User: One target residue stands out here: an isoleucine at the end of a helix, right beside a loop, where several residues of a small four-helix binder meet. The target is the MalT-like TPR region domain-containing protein from Pseudoalteromonas sp. NBT06-2, possibly one domain of it. These are the starting sequences.
Target: MTGKLKLAAKLAKQKATIYASEENYLLASRLAVQSGDIASAAKLMEQVIKFKENKENLLKLHEYSRWQGNLVSALQVSLKLLKYQPNEKQLRAGLEEASSIADLAAMSDFYFVLVQKQWLKNDEYESWLTITDKAYGAEYVVTQLEKILKDLILIAF
Starting binder: MSEEEEIKALGAALAKKYEKKKKAVLESGDREAMLKFAQELANLAQRARKLAEENDDEELKKTLKEIEKLHYDFTQSPEYQEVIRELRRARR

In silico complex, binder last:
């Protein structure tokens, strides 16, 4: 049984290499997962995203990257996900990934969306401002604060 | 051996071991190794924080602070900062 899954995954990968398309790379990636080869599944999903970058494909690559423990790859995907209306769980995963490698600019980017969505905890605001100052400078902090305060005033009224 | 016992056993010895590894990784110039080491320390800090909160254990809190200091010192190094700048440039 297991040998047939591994053979199918190998053949699907070979087919995708020869006949490159979103569909062929997706099938190969799915079979790689089923055969237990998450490293290959992630690499194949990278090829899928080259053909079609959307939220669904990015979430698959993110999942496989996290299963591998490859937080650098996961972070790059989380940053791309910012364009696709990520939920709080997805934003916090990105924040954790950025923090793990001390990528302050990425941390600031995730924090800002959490603030805009009103999902940032009260005790996290100082960290957001400090990290944003370190990453982008004080004028950028002021600009972001003014934008958030303007949005909050408009909501209250 | 429980995860709590593993982290406690790694306490002060952990700092000494990982300080040697920090030095070796920085001297290697290996960018992938530097990123992996930062992730390793962050993962260890996360596990220590969870255990310290669940058990309200002062020894684990001390170990957590030591791991966090090591992560901070490593990620503030000039060699590592260059890796992060390169990573940011590659995103375009």
């Amino acid at each position: 049984m297991t040998g047939k899954l591994k053979l199918a995954a190998k053949l699907a990968k070979q087919k995708a290499t020869i006949y490159a398309s979103e569909e062929n790379y997706l099938l190969a990636s799915r079979l790689a997962v089923q055969s237990g080869d998450i490293a290959s599944a992630a690499k194949l999903m990278e090829q899928v995203i080259k053909f079609k970058e959307n939220k669904e494909n990015l979430l698959k690559l993110h999942e496989y990257s996290r299963w591998q423990g490859n937080l650098v790859s996961a972070l790059q995907v989380s940053l791309k996900l910012l364009k696709y209306q990520p939920n709080e769980k997805q934003l916090r995963a990105g924040l954790e990934e950025a923090s793990s490698i001390a990528d302050l600019a990425a941390m600031s980017d995730f924090y800002f969306v959490l603030v805009q969505k009103q999902w940032l905890k009260n005790d996290e605001y100082e960290s957001w401002l400090t990290i944003t100052d370190k990453a982008y400078g004080a004028e950028y902090v002021v600009t972001q604060l003014e934008k958030i305060l303007k949005d909050l005033i408009l909501i209250a009224f | 051996m429980s995860e709590e016992e593993e982290i406690k056993a790694l306490g002060a010895a952990l700092a000494k071991k990982y300080e040697k590894k920090k030095k070796a990784v920085l001297e290697s110039g290996d960018r992938e190794a530097m990123l992996k080491f930062a992730q390793e320390l962050a993962n260890l800090a996360q596990r220590a924080r969870k255990l310290a909160e669940e058990n309200d254990d002062e020894e684990l809190k001390k170990t957590l602070k030591e791991i966090e200091k090591l992560h901070y010192d490593f990620t503030q190094s000039p060699e590592y900062q260059e890796v992060i700048r390169e990573l940011r440039r590659a995103r375009r």
What holds them together?

Advisor: First, a caution: every structure and every trial outcome described here is a computational prediction, and none of it was measured in a laboratory. In the starting model, the isoleucine is the target's I101. The binder's L35 and Q39 on helix 2 and Y80 and I84 on helix 4 pack on it. Around it, H71 on helix 3 hydrogen-bonds to the backbone of the target's S100, while R88 and R91 on helix 4 form salt bridges with the target's D103. Each trial modifies the best design so far, and its substitutions are kept only if it ranks better.

User: Trial 1 makes two substitutions, A to I at position 42 and L to E at position 87. What were the old residues doing?

Advisor: A42, on helix 2, packs on the target's S100. L87, on helix 4, only grazes V72, Q76, I101 and D103. The variant ranks far worse than the starting design, and the model finds no reliable placement for it, so its new contacts are unknown. One plausible reason is that E87 brings a negative charge near the target's D103, which is also negative.

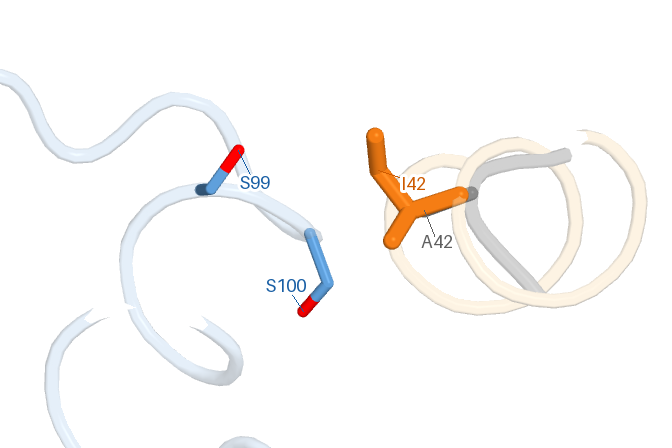
A to I at position 42 near the target's S99 and S100, with the old side chain gray, the new one orange and the target blue; the variant is laid onto the earlier pose. Here and below, any dashes link polar atoms that lie close in one sampled model; the description keeps to bonds found in a majority of the models.

User: Trial 2 changes H to L at 71, Y to V at 80 and L to H at 87. H71 bonds to the backbone of S100. What about Y80?

Advisor: Y80 hydrogen-bonds to the backbone of the target's I101 and also packs on that residue; L87 makes only those glancing contacts. This trial also ranks far worse, again without a trustworthy pose. L71 and V80 have side chains that cannot hydrogen-bond, so the loss of two polar anchors may contribute.

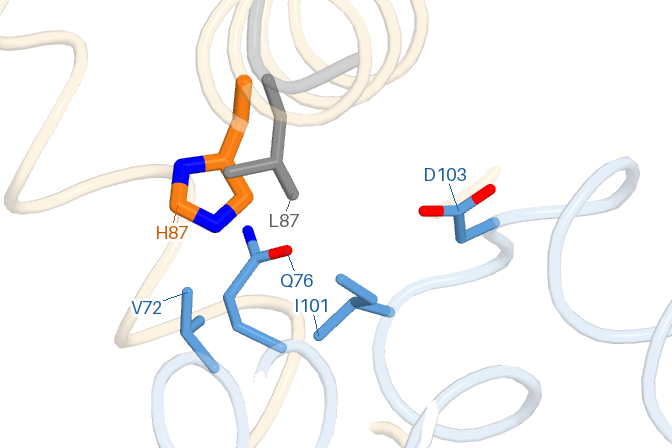
L to H at position 87, laid onto the earlier pose, beside the target's V72, Q76, I101 and D103.

User: Trial 3 combines N to E at 43, Y to F at 80 and R to F at 91. What is at stake?

Advisor: N43, on helix 2, lightly touches the target's L71. Y80 has its I101 contacts, and R91 pairs with D103, hydrogen-bonds to Q76 and packs on Q76 and L79. The result ranks far worse, and the predicted arrangement is too uncertain to read. F91 has no charge to offer D103, a likely cost, though the three substitutions cannot be separated.

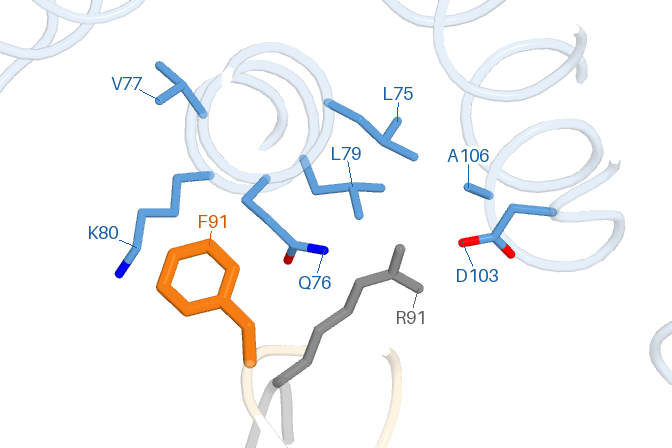
R to F at position 91 among target residues including Q76, L79 and D103.

User: In trial 4, A becomes E at 42 and R becomes L at 88. The first residue packs on S100; what does the second do?

Advisor: R88 forms a salt bridge with D103 and packs on the target's A105. With both substitutions the design ranks far worse, and no dependable interface is modelled. L88 has neither a charge nor a hydrogen-bonding group for D103, which may explain part of the drop. E42 could matter as well.

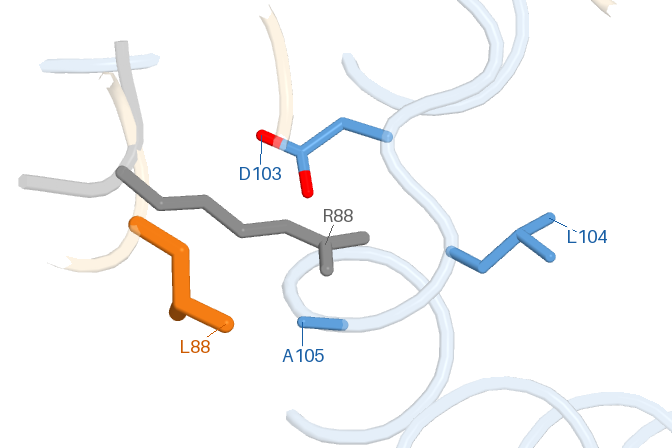
R to L at position 88 by the target's D103, L104 and A105.

User: Trial 5 replaces L with Y at 35, Y with K at 80 and R with A at 91. Which contacts does that put at risk?

Advisor: L35's packing on the target's V72 and I101, Y80's packing and hydrogen bond at I101, and R91's links to Q76, L79 and D103. The trial ranks far worse, with the binder's position left unresolved. A91 is small and uncharged, so it can replace neither the reach nor the salt bridge of R91. That is an inference, and the other two substitutions may share the blame.

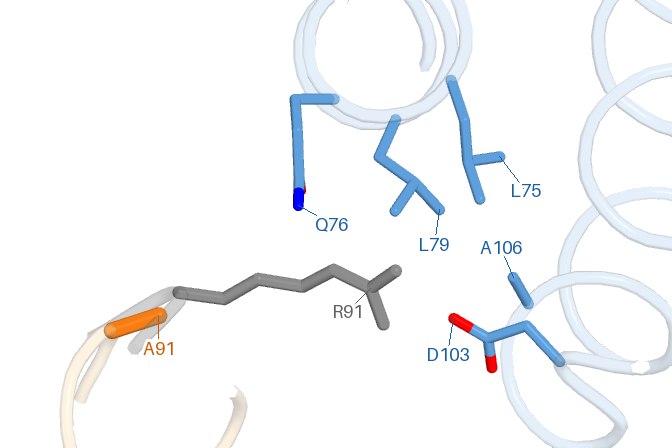
R to A at position 91, laid onto the earlier pose, with the target's Q76, L79 and D103 nearby.

User: Trial 6 tries two large aromatics: Q to W at 39 and I to W at 84. What do they replace?

Advisor: Q39 hydrogen-bonds to the backbone of the target's L71 and packs on L71 and I101. I84 packs on I101 and D103. The double variant ranks far worse than the best design so far, and its docking is not predicted with confidence. Tryptophan is much bulkier than either original residue, so crowding is a reasonable guess.

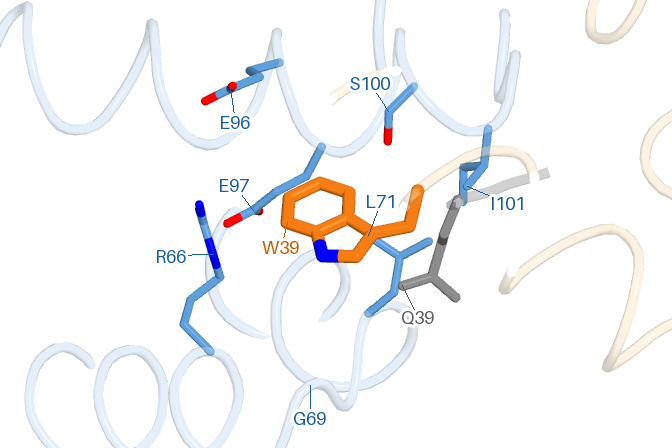
Q to W at position 39 near the target's G69, L71 and I101.

User: Trial 7 makes L to V at 35, H to N at 71 and Y to F at 80. Do the old residues all touch the same patch?

Advisor: Nearly. L35 packs on V72 and I101, H71 bonds to the backbone of S100, and Y80 bonds to and packs on I101. The variant ranks far worse, and its pose cannot be relied on. F80 keeps the aromatic ring but lacks the hydroxyl, so a lost hydrogen bond is one possible cause among three substitutions.

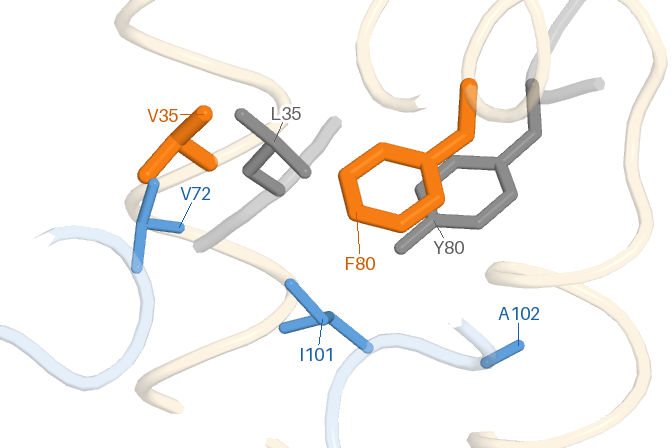
Y to F at position 80 and L to V at position 35 around the target's V72, I101 and A102.

User: Trial 8 puts Y at 35 in place of L, and L at 80 in place of Y. Both old residues meet I101, so does the swap balance out?

Advisor: L35 also packs on V72, and Y80 also bonds to the backbone of I101. The swap does not balance in the predictions: it ranks far worse, with no well-defined interface. L80 is hydrophobic but has neither ring nor hydroxyl, and Y35 is larger than the leucine it replaces. Either could be responsible.

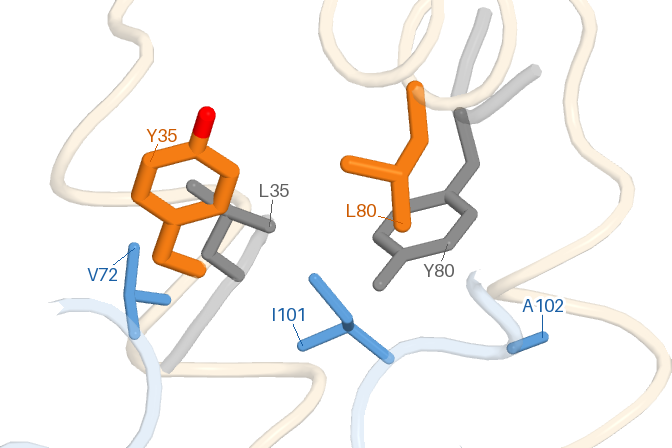
L to Y at position 35 and Y to L at position 80 beside the target's V72, I101 and A102.

User: Trial 9 stays on helix 2, with A to G at 42 and N to M at 43. A42 packs on S100 and N43 just brushes L71. What follows?

Advisor: This design ranks better, and both substitutions carry forward. G42 now only brushes S100, while M43 packs on the target's L71 and S100. Q39 gains a hydrogen bond to the backbone of G69, and Q46 now bonds to the backbone of E96 instead of its side chain. I84 loses its packing on I101. The longer, more hydrophobic M43 probably suits L71, but G42 came with it, so the credit is shared.

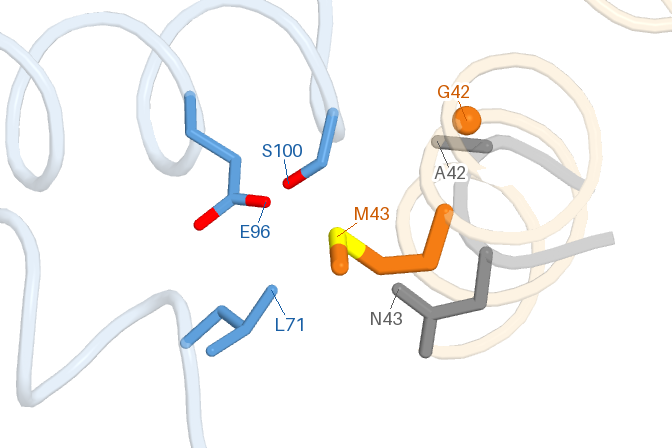
N to M at position 43 and A to G at position 42 facing the target's L71, E96 and S100.

User: Building on that, trial 10 makes Q to K at 46 and R to Y at 91. What do those residues hold now?

Advisor: Q46 packs on E96 and bonds to its backbone; R91 still contacts Q76, L79 and D103. The trial ranks far worse. K46 does gain a salt bridge with the target's E96, so that contact does not explain the result. Y91 still packs on Q76 and L79 but loses the hydrogen bond to Q76 and the salt bridge with D103. Its lack of charge is the likelier problem.

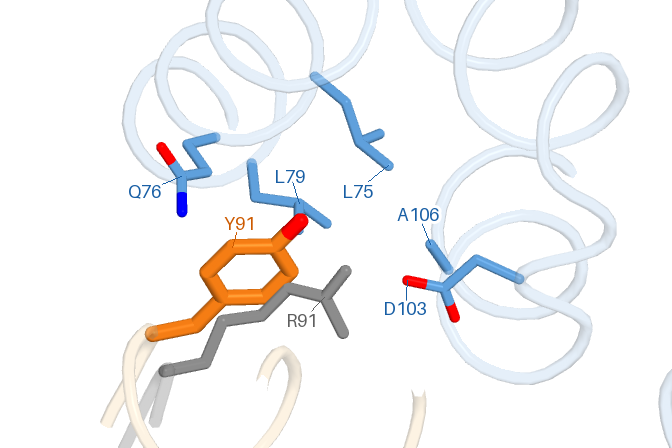
R to Y at position 91 near the target's Q76, L79 and D103.

User: Trial 11 has two substitutions, Q to N at 39 and L to I at 87. What would they disturb?

Advisor: Q39 bonds to the backbone of both G69 and L71 and packs on L71, while L87 now packs on V72. The variant ranks far worse. N39 keeps its packing on L71 but loses both hydrogen bonds, I87 merely grazes Q76, and Q46 loses its bond to the backbone of E96. Asparagine has the same amide on a shorter side chain, so reach may be the issue at position 39.

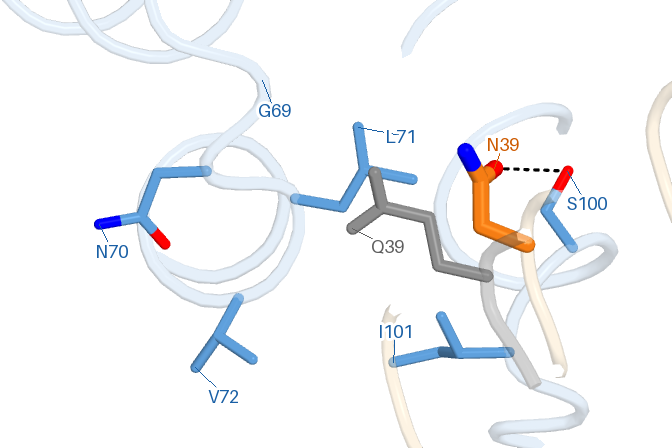
Q to N at position 39 beside the target's G69, L71 and I101.

User: Trial 12 turns L to V at 87 and R to M at 88. L87 packs on V72; what does R88 do in this design?

Advisor: It packs on A105. The pair ranks far worse. V87 keeps no steady target contact, M88 only skims D103, and R91 loses its hydrogen bond to and packing on Q76, although I84 regains I101. Valine is shorter than leucine, which fits the lost contact with V72, but M88 may also contribute.

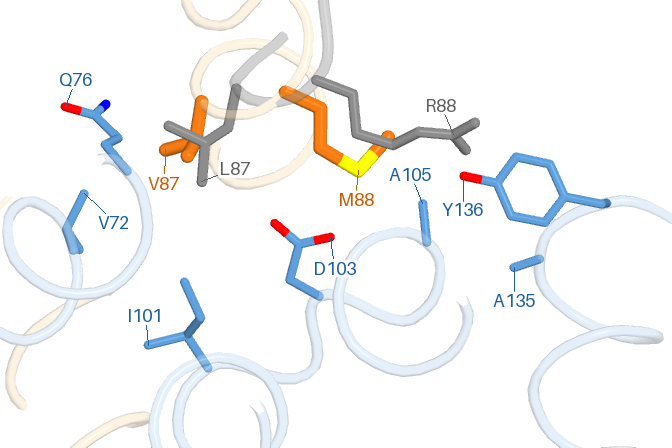
R to M at position 88 and L to V at position 87 near the target's V72, Q76, D103 and A105.

User: Trial 13 changes E to K at 4, Q to I at 46 and R to Q at 88. Does E4 even reach the target?

Advisor: No, E4 on helix 1 makes no steady contact. Q46 packs on E96 and bonds to its backbone, and R88 packs on A105. Together the three substitutions rank better, and all are kept. I46 packs on E96 and S100, Q88 hydrogen-bonds to D103, and I84 packs on I101 again but no longer on D103. K4 still touches nothing. Q88's polar side chain suits D103 even without a charge, though the trial cannot say which substitution helps most.

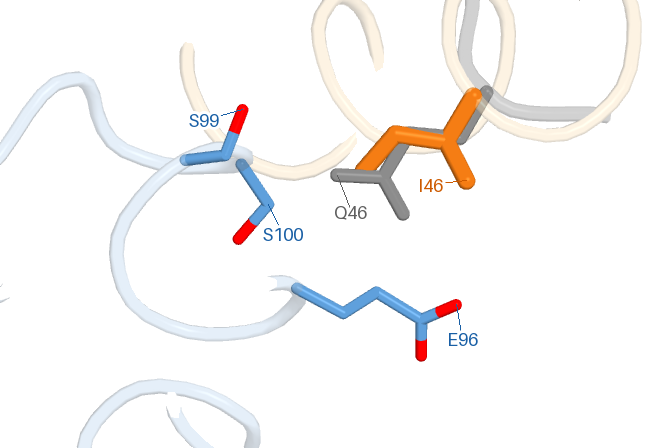
Q to I at position 46 near the target's E96, S99 and S100.

User: Trial 14 replaces Q with T at 39, M with E at 43 and Y with D at 80. What does M43 contact by now?

Advisor: It packs on L71, E96 and S100. Q39 holds the backbone of G69 and L71, and Y80 holds I101. The triple variant ranks far worse, and the model cannot place it convincingly. E43 would bring a negative charge close to the target's E96, so repulsion is plausible, but the other substitutions are just as much under suspicion.

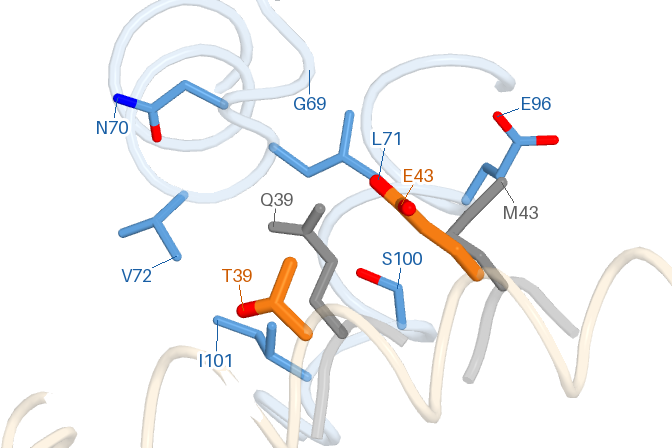
Q to T at position 39 and M to E at position 43, laid onto the earlier pose, near the target's L71, E96 and S100.

User: Trial 15 introduces T to W at 75 and Q to Y at 88. What are they replacing?

Advisor: T75, on helix 3, packs on the target's A102, and Q88 bonds to D103. The design ranks far worse, and its binding mode stays unclear. W75 is far larger than threonine, so it may not fit beside A102. Y88 might be at fault too.

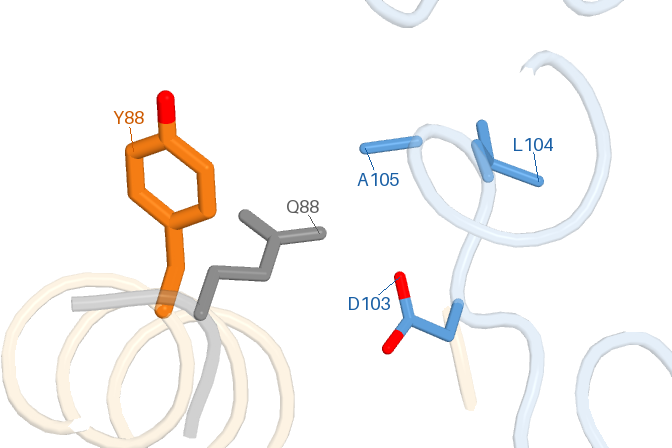
Q to Y at position 88, laid onto the earlier pose, by the target's D103, L104 and A105.

User: Trial 16 sets G back to A at 42, with R to A at 49 and E to K at 68. Do the last two touch the target?

Advisor: Neither has a steady contact, before or after, and G42 only brushes S100. The variant ranks far worse. A42 packs on S100 again, but M43 loses E96 and S100, and I46 loses S100. The added bulk of alanine may interfere with its neighbors' packing. The substitutions at 49 and 68 cannot be ruled out as causes.

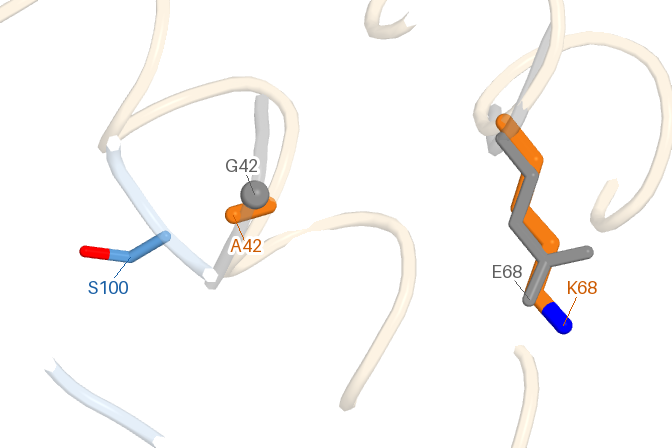
G to A at position 42 and E to K at position 68, with the target's S100.

User: Trial 17 makes L to M at 35, A to F at 38 and I to M at 46. What do these helix 2 residues do?

Advisor: L35 packs on V72, A38 lightly touches S100 and I101, and I46 packs on E96 and S100. The trial ranks far worse, with no firm prediction of how the binder sits. F38 is much bulkier than alanine, a likely source of crowding, but the two methionines are not cleared.

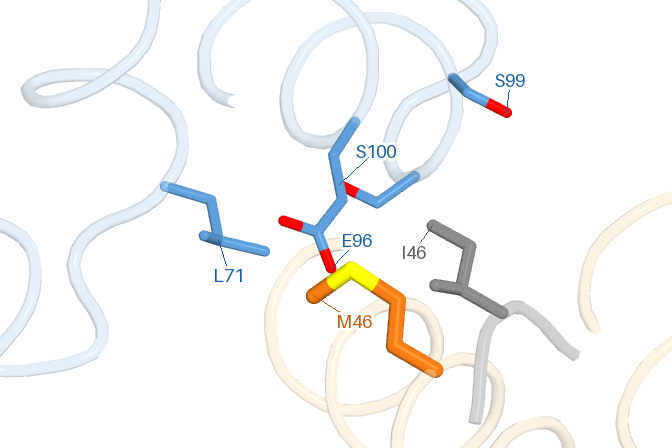
I to M at position 46 near the target's L71, E96 and S100.

User: Which design is the overall best?

Advisor: The one from trial 13, which ranks far better than the start. It carries K4, G42, M43, I46 and Q88, and its modelled interface is confident.
Final binder: MSEKEEIKALGAALAKKYEKKKKAVLESGDREAMLKFAQELGMLAIRARKLAEENDDEELKKTLKEIEKLHYDFTQSPEYQEVIRELQRARR

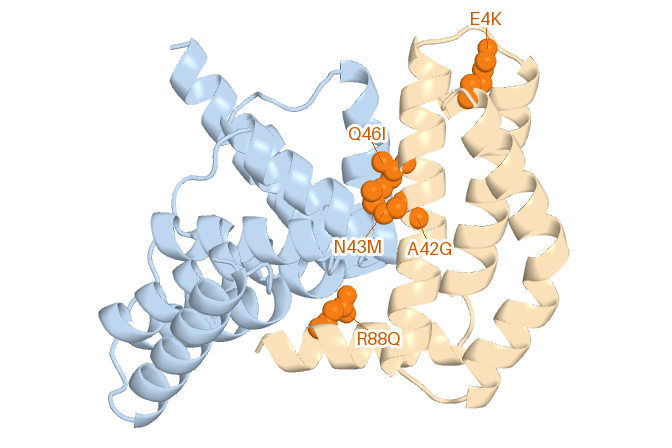
The whole final complex, with the target pale blue, the binder pale orange and the side chains that differ from the start shown as orange spheres.

User: So what does this target want from a binder?

Advisor: The predictions favor a hydrophobic stretch on helix 2: L35 against V72, M43 against L71, E96 and S100, and I46 against E96 and S100, with a small glycine at 42. Q39 should be long enough to reach the backbone of G69 and L71; N, T and W there all came in trials that rank far worse.

Around I101, they favor Y80, which combines a ring with a hydroxyl. F, L, V, K and D each lack at least one of these, and every trial with them ranks far worse. H71 holds the backbone of S100, and T75 fits beside A102. On helix 4, I84 packs on I101 and L87 on V72. Near D103, position 91 favors R, while position 88 accepts Q, which can still hydrogen-bond.

What to avoid is a negative charge at 43, facing E96, uncharged replacements for R91, and large aromatics at 38, 39, 75 or 84. These are leanings, not rules: every trial combined substitutions, so no single one is proven good or bad, and whether the final design really binds is unknown.